Researcher: The chosen site on the antirestriction protein ArdA from Dysgonomonas poses a mixed chemical problem. Exposed aromatic rings sit close to charged and polar groups, so a binder has to cover greasy surface while still giving the charges partners. The sequence may be one domain of the protein.
Target, ArdA: MDRLINMMDARIYVSTDYVYNSGNFFGQWMQLCDYKNKQEFRSAFCSLYPSEKEPVLLILYWQDVPKPLICINDISSKIFKLMNLLSGFDSYRNKAFHLWIDRFSPEIFNCKSREIIRLFENSYQGYYEETELFGRYYAKECLAITNPDFDYALFGVQLLEEQFIQIEGYVFKRITIN
Starting minibinder, 71 residues: SLEEKRRKAIEEIMALPPEERAEAANRAVKEDPSLFFAIPELLAEGIIQVDKEESKNYFNLPLSELRRLSQ

The two are predicted to dock like this:
């Protein structure tokens, strides 16, 4: 059962080629939010192995890292940039973002970090407990419709069948990523 | 599927008494090296406890094989 990732909790279990070749398969956890960028991460990684002149990164296990951003040899600088941008999100927006990412992975990670956030912000419409509430929001904000006789519940249903998708109450405009 | 194989292997190892887990994991990897990627998870989560000196008696997968299986 795959759980939804949260990049703010990302951590990786690291070792080196040298340590592994010595028959020691133990690693050390590194919490990625502790590092401002990949350079800071690399400095911290090297400091874990002071007896090695040039420790070669080996990533044995990880949690809460999108699969396109990591492999056994490397972690993408994108994870650090995304975590910095996400640090300003409240809990609702953070959850919405990770639901949205899960829907568009792996293709969304071909984009630069600022573009990923821009695409998310253009797509995300908010949390709506009821379809009528979304229909009212869209009618008012996008079409300037406030007539009390308008069937907002039906309109909301039509929107969610065509232009939008709802995941756990979070509504997103459908987008194409090429 | 590889994911299903790894999850099944983890469940079988966790069902054993803690003192038997390292040897069972070692046998599983010897029989199917693709299961090695379940082992770092078990070590990292503390499910299997082998001190550093003992680890070289287990999980003897050459680094070249680890890199090949990771692709």
């Amino acid at each position: 059962m795959d759980r939804l990732i949260n990049m703010m909790d990302a951590r990786i279990y690291v070792s080196t080629d040298y340590v592994y070749n010595s028959g020691n398969f133990f690693g050390q956890w590194m919490q990625l939010c502790d590092y401002k960028n990949k350079q800071e991460f690399r400095s911290a990684f090297c400091s874990l192995y002071p007896s090695e002149k040039e420790p070669v990164l080996l990533i044995l296990y990880w949690q809460d890292v999108p699969k396109p951003l990591i492999c056994i040899n490397d972690i993408s600088s994108k994870i650090f940039k995304l975590m910095n941008l996400l640090s300003g999100f409240d809990s609702y927006r953070n959850k919405a973002f990770h639901l949205w990412i899960d829907r568009f992975s792996p293709e969304i990670f071909n984009c630069k970090s600022r573009e990923i956030i821009r695409l998310f912000e253009n797509s995300y419409q908010g949390y709506y407990e009821e379809t009528e509430l979304f229909g009212r929001y869209y009618a008012k904000e996008c079409l300037a419709i406030t007539n009390p006789d308008f069937d907002y519940a039906l309109f909301g249903v039509q929107l969610l069948e065509e232009q939008f998708i709802q995941i756990e109450g979070y509504v997103f405009k459908r987008i194409t990523i090429n | 599927s590889l994911e299903e194989k790894r999850r099944k292997a983890i469940e079988e190892i966790m069902a054993l008494p803690p003192e038997e887990r390292a040897e069972a994991a070692n046998r599983a990897v010897k029989e199917d090296p693709s299961l090695f990627f379940a082992i770092p998870e078990l070590l990292a989560e503390g499910i299997i406890q082998v001190d550093k000196e003992e680890s070289k008696n287990y999980f003897n997968l050459p680094l070249s094989e680890l890199r090949r299986l990771s692709q």
How does the starting design meet the site?

Modeller: Everything here, poses and outcomes alike, is computed rather than measured, so real binding may differ. In the model, binder helix 3 and helix 4 flank a loop. On helix 3, Phe36 packs against target Tyr20, Pro40 against Leu60, Leu43 against Phe25 and Phe26, and Ala44 against Tyr13 and Trp29, while Glu45 forms a salt bridge with target Arg11. In the loop, Ser55 hydrogen-bonds to the backbone of target Gly23, and Phe59 packs on Phe25. On helix 4, Leu63 sits among target Asp17, Tyr20, Asn21 and Leu58, and Arg67 pairs with Asp17. This is the first baseline.

Researcher: The first candidate carries F59Y and L63V. What happens?

Modeller: Predicted binding is reduced, and the baseline stays. Phe59 and Leu63 both have apolar contacts to lose, and the model no longer settles on a placement for the binder. Valine is smaller than leucine, so it may fill the helix 4 contact less well, but the two changes are not separated.

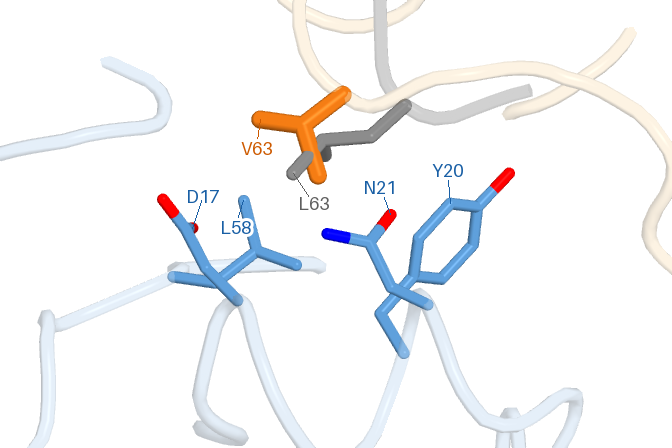
L63V in close-up: old side chain gray, new one orange, target Asp17, Tyr20, Asn21 and Leu58 blue. In every panel, a dashed line is a polar contact in that particular model; only those that persist from model to model count as bonds in the text.

Researcher: Next is a single change in the loop just before helix 4, P62F.

Modeller: Computed binding goes down by a large margin, so the baseline is kept. Pro62 only grazes target Tyr20, and with phenylalanine there the pose becomes uncertain. The likely problem is bulk: a large ring arrives where a compact residue sat.

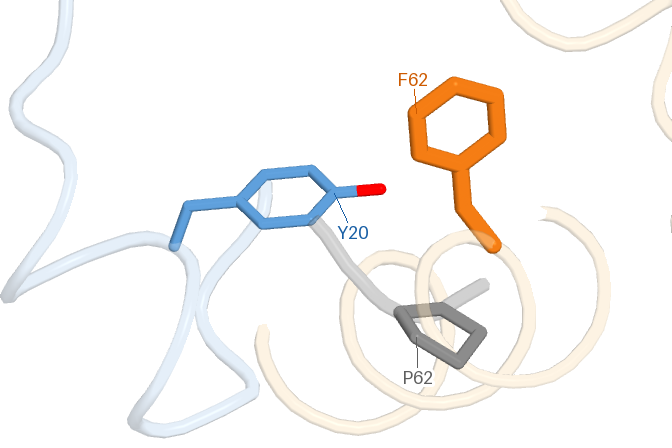
P62F laid onto the earlier pose, with target Tyr20.

Researcher: What about four changes together, E45K, K56N, Y58L and F59K?

Modeller: Predicted binding is greatly reduced; the baseline stands. Glu45 had its salt bridge with target Arg11 and a hydrogen bond to Gln63, Lys56 sat against Gly23, and Phe59 packed on Phe25, with Tyr58 at its edge. No reliable pose remains. Lysine at 45 would put positive charge near Arg11, a probable contributor, though the set cannot be untangled.

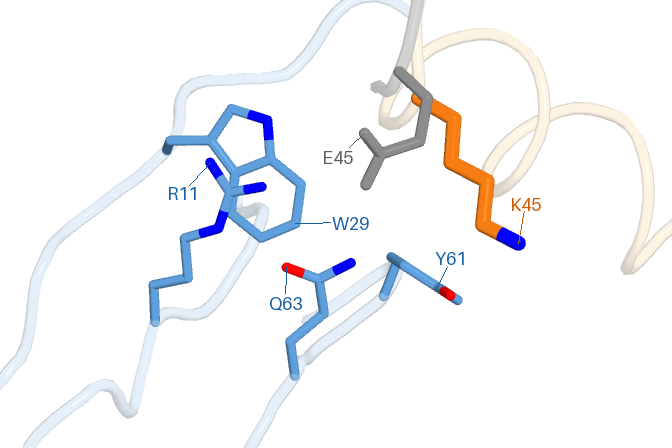
E45K in close-up, with target Arg11, Trp29, Tyr61 and Gln63.

Researcher: Another set of four: E3A, P40K, Y58W and L61I.

Modeller: Down again in computed binding, and far down, so nothing carries forward. Glu3 has no steady target contact, Pro40 packs on target Leu60, Tyr58 skims Phe25, and Leu61 hydrogen-bonds to Tyr20 through its backbone. The model loses confidence in the whole arrangement. A charged lysine is probably a poor partner for Leu60, but any of the four could matter.

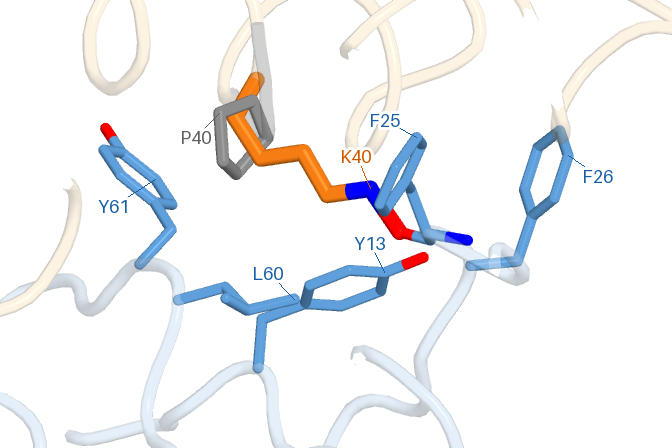
P40K in close-up, with target Tyr13, Phe25, Phe26, Leu60 and Tyr61.

Researcher: Back to the residue before helix 4, now with tyrosine: P62Y.

Modeller: Predicted binding is much reduced, and the baseline remains. The slight contact between Pro62 and target Tyr20 gives way to an unsettled pose. Tyrosine adds a hydroxyl to the ring, yet it is still far bulkier than proline, which may be the common difficulty at this position.

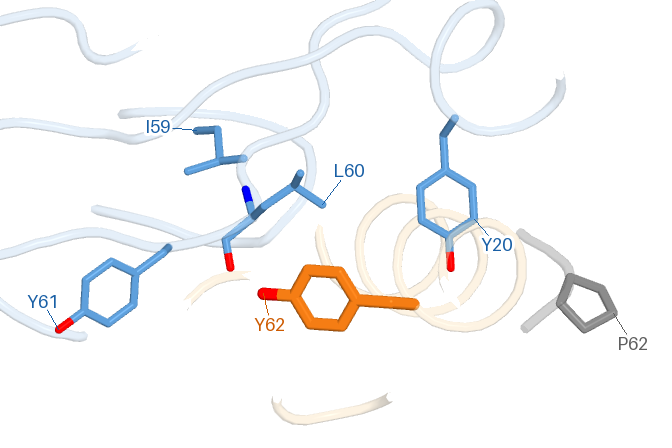
P62Y laid onto the earlier pose, with target Tyr20, Ile59, Leu60 and Tyr61.

Researcher: The next candidate pairs L61I with R67H.

Modeller: Predicted binding is improved, and both changes enter the baseline. Ile61 keeps the backbone hydrogen bond to target Tyr20. His67 gives up arginine's salt bridge with Asp17 and hydrogen bond to Asn73, packing on Ile72 instead. Elsewhere, Pro40 gains Tyr13, while Ala44 and Glu45 lose their hydrogen bonds to Trp29 and Gln63. That tally doesn't explain the gain, and the pair isn't separated.

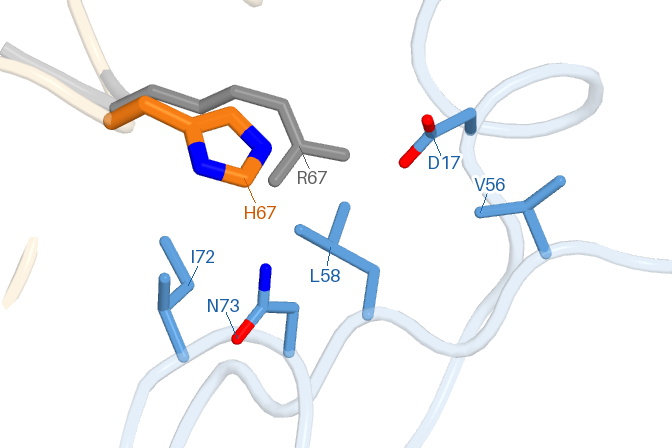
R67H in close-up, with target Asp17, Val56, Leu58, Ile72 and Asn73.

Researcher: On that new baseline, consider E3Y, A44I, V50N and F59V.

Modeller: Computed binding goes down sharply; all four are dropped. Tyr3 replaces a residue without a steady target contact. The other three replace side chains that pack on the target: Ala44 on Trp29, and Val50 and Phe59 on Phe25. The pose is no longer dependable. Asparagine at 50 puts a polar group against an aromatic ring, which may hurt, but the blame is shared.

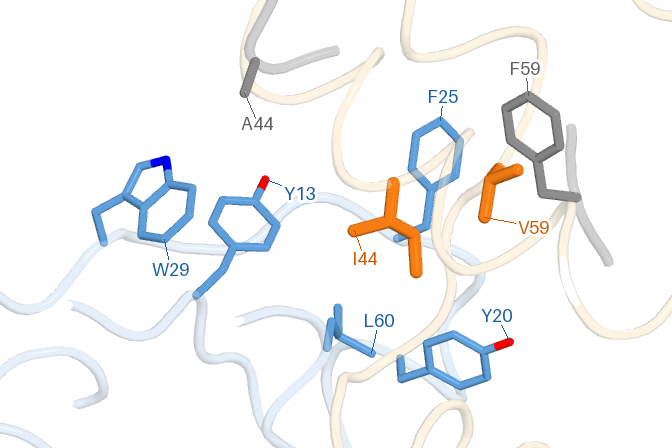
A44I and F59V laid onto the earlier pose, with target Tyr13, Tyr20, Phe25, Trp29 and Leu60.

Researcher: And K52N with L63V?

Modeller: Predicted binding is reduced by a wide margin, and the baseline is unchanged. Lys52 packed on target Phe26, and Leu63 on Asp17, Tyr20, Asn21 and Leu58; neither contact can be trusted now. Valine's smaller side chain may again underfill the helix 4 contact, though Asn52 could also contribute.

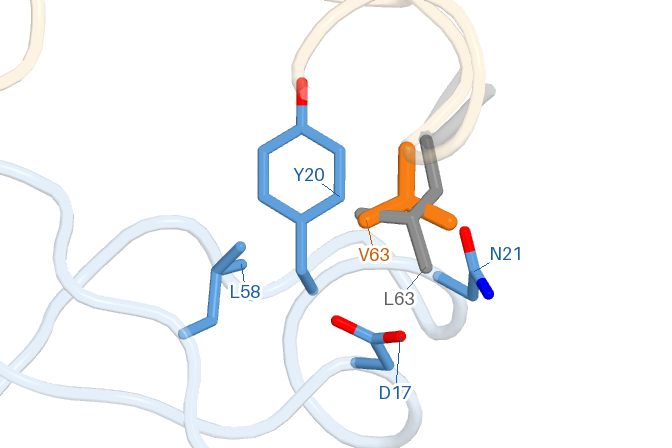
L63V in close-up on the newer baseline, with target Asp17, Tyr20, Asn21 and Leu58.

Researcher: Now a single change on helix 4, H67Y.

Modeller: Predicted binding is essentially unchanged, so the baseline keeps His67. Tyr67 still packs on target Ile72, and adds packing on Asn73 and a hydrogen bond to Asp17. Those extra contacts look attractive, but alone they bring no clear computed benefit.

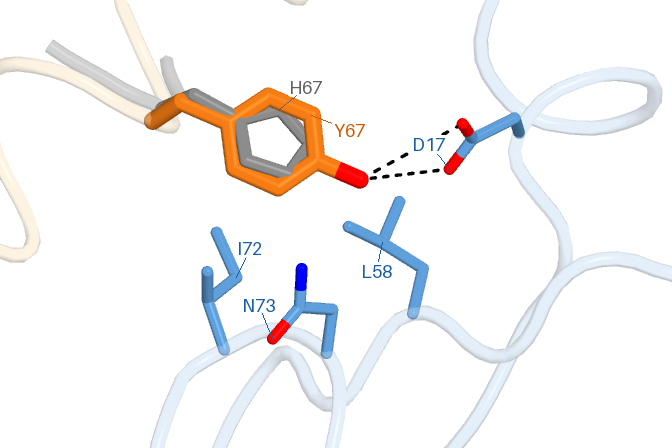
H67Y in close-up, with target Asp17, Leu58, Ile72 and Asn73.

Researcher: How does K52M with L63M fare?

Modeller: Computed binding goes down, and the baseline stays. Met52 still packs on target Phe26, and Met63 keeps Asp17, Tyr20 and Leu58 but loses Asn21. Glu45 even gains a hydrogen bond to Gln63. Methionine's more flexible side chain may suit position 63 less than leucine's, although the pair leaves that open.

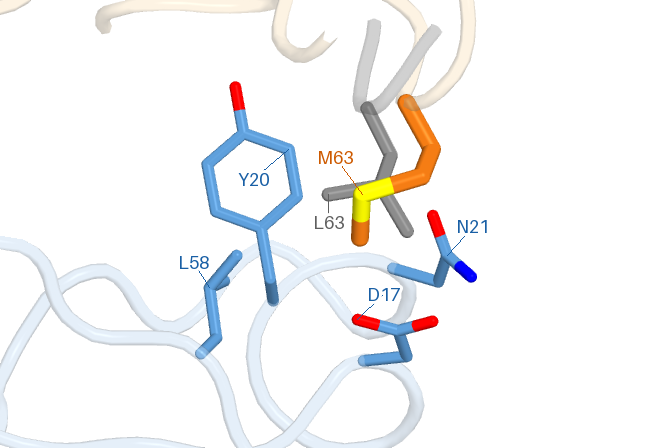
L63M in close-up, with target Asp17, Tyr20, Asn21 and Leu58.

Researcher: Then a lone change on helix 3, P40I.

Modeller: Predicted binding is improved, and Ile40 joins the baseline. Pro40 touched target Tyr13, Leu60 and Tyr61; Ile40 packs on Leu60 only. In the same model, Ala44 regains its backbone hydrogen bond to Trp29 and Glu45 its hydrogen bond to Gln63, while Leu43 loses Phe26. An apolar side chain suits Leu60, and the recovered hydrogen bonds may account for part of the gain.

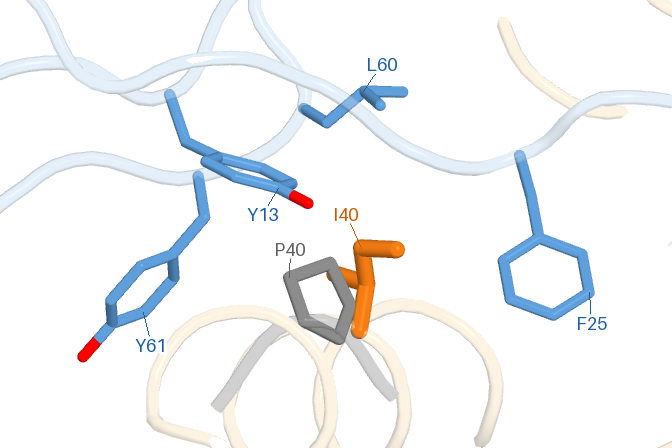
P40I in close-up, with target Tyr13, Phe25, Leu60 and Tyr61.

Researcher: What does E53S do in the loop?

Modeller: Next to nothing: predicted binding is unchanged, and the baseline keeps Glu53. Neither glutamate nor serine makes a steady target contact, which fits the flat result.

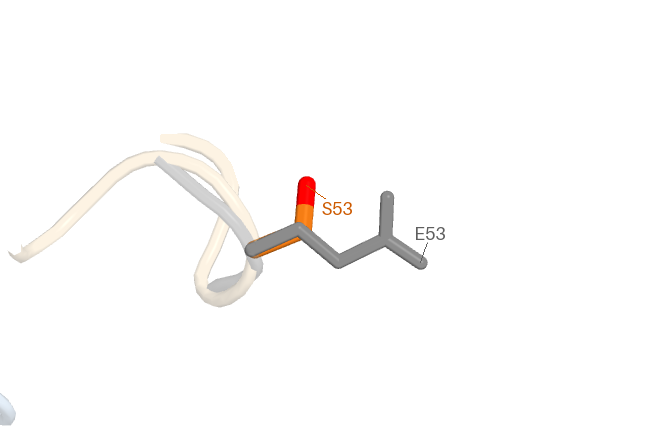
E53S in close-up; no target residue is close enough to be drawn.

Researcher: One residue earlier, K52P?

Modeller: Predicted binding holds level, and the baseline still has Lys52. Both side chains pack on target Phe26, so the contact seems not to depend on lysine's charge.

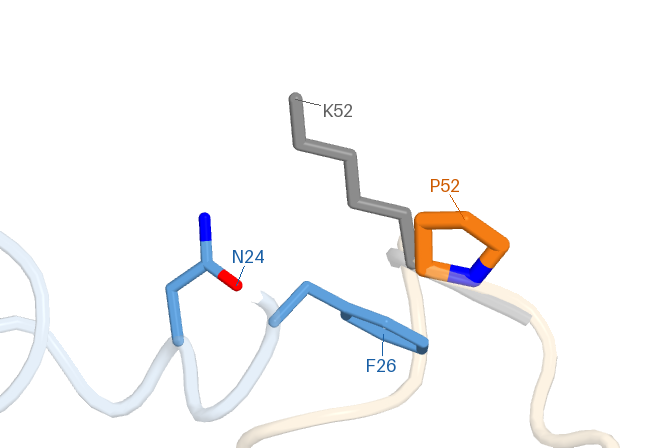
K52P in close-up, with target Asn24 and Phe26.

Researcher: The next candidate combines F37Y, A44V, S55D and L63M.

Modeller: Predicted binding is reduced, and none of the four is kept. Tyr37 loses Phe37's packing on target Ile72, Asp55 loses serine's hydrogen bond to the Gly23 backbone, and Met63 loses Asn21. Val44 adds Tyr61 but gives up the backbone hydrogen bond to Trp29. Ile40 gains Tyr13 and Tyr61, and Asn60 gains Tyr20. These gains apparently don't make up for the losses, and no single change can be blamed.

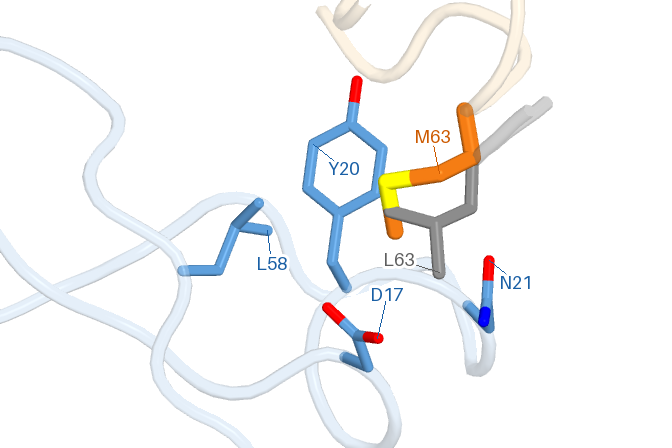
L63M in close-up on the Ile40 baseline, with target Asp17, Tyr20, Asn21 and Leu58.

Researcher: And A44G with L63Y?

Modeller: Computed binding goes far down, so the baseline holds. Ala44 packed on target Tyr13 and Trp29, and Leu63 on its usual four residues, but the model cannot place this version with confidence. Glycine offers no side chain to pack, and tyrosine is much larger than leucine; either could be responsible.

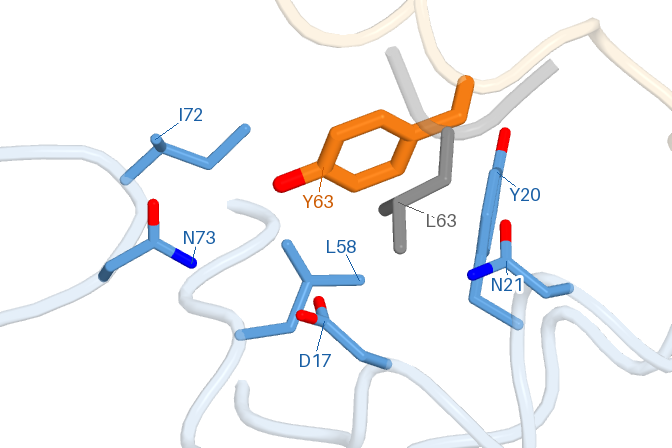
L63Y in close-up, with target Asp17, Tyr20, Asn21, Leu58, Ile72 and Asn73.

Researcher: What of V50T beside D51I?

Modeller: Predicted binding is reduced, and heavily; the baseline stays put. Thr50 packs on target Phe26 instead of Phe25, and Ile51 has no steady contact. Leu43 makes the same switch, while Ser55 loses both Phe25 and its hydrogen bond to Gly23. Threonine's added polarity may suit Phe25 less well than valine, but Ile51 came along too.

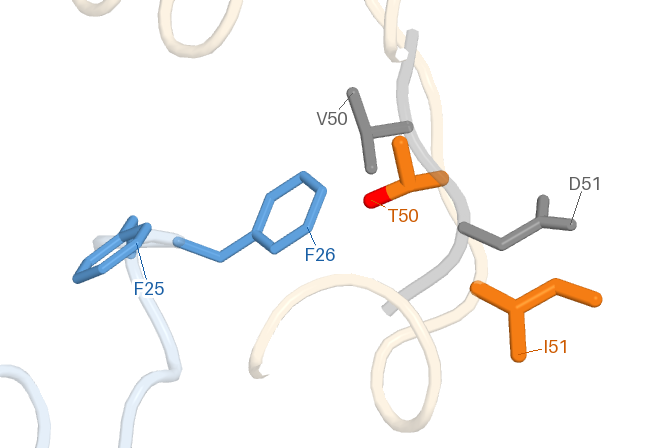
V50T and D51I in close-up, with target Phe25 and Phe26.

Researcher: Consider P33K, K52P, N57K and H67Y together.

Modeller: Predicted binding is improved, and all four enter the baseline. Lys33 and Lys57 make no steady target contact, and Pro52 still packs on Phe26. Tyr67 keeps Ile72 and Asn73 and adds a hydrogen bond to Asp17, while Ile40 gains Tyr13. K52P and H67Y were each level when tried alone, so the contacts don't show where the gain comes from.

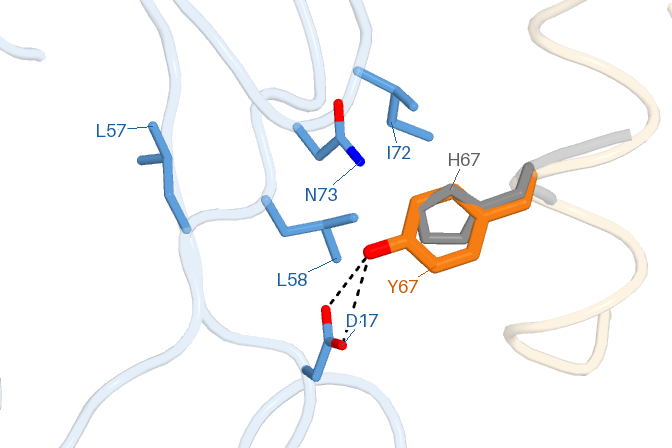
H67Y in close-up on the Ile40 baseline, with target Asp17, Leu57, Leu58, Ile72 and Asn73.

Researcher: Which design is the overall best?

Modeller: This last baseline, predicted to bind far better than the start, with a confident modelled interface. It carries P33K, P40I, K52P, N57K, L61I and R67Y.
Final design: SLEEKRRKAIEEIMALPPEERAEAANRAVKEDKSLFFAIIELLAEGIIQVDPEESKKYFNIPLSELYRLSQ

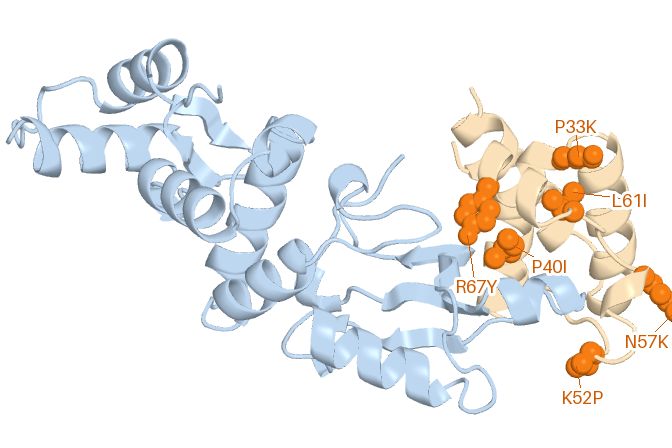
The whole final complex, target pale blue and binder pale orange, with side chains that differ from the start as orange spheres.

Researcher: So what does this target want from a binder?

Modeller: The predictions favor an apolar core with a few well-placed polar partners. On helix 4, leucine at 63 is the safest choice for Tyr20 and Leu58: valine, methionine and tyrosine all appear in weaker candidates, though always with other changes. Position 67 tolerates histidine or tyrosine, and tyrosine can reach Asp17.

On helix 3, isoleucine at 40 is the best-supported single improvement, facing Leu60. Alanine at 44 suits Tyr13 and Trp29; glycine, valine and isoleucine there all came in losing combinations. Glutamate at 45 is worth keeping to pair with Arg11.

In the loop, apolar Val50 and aromatic Phe59 serve Phe25, and Ser55 serves the Gly23 backbone, though their replacements were never tested alone. Positions 52 and 53 are more forgiving, since K52P and E53S were each neutral. The clearest warning is at Pro62: phenylalanine and tyrosine, each tried alone, both bring a large predicted loss, so avoid bulky rings there.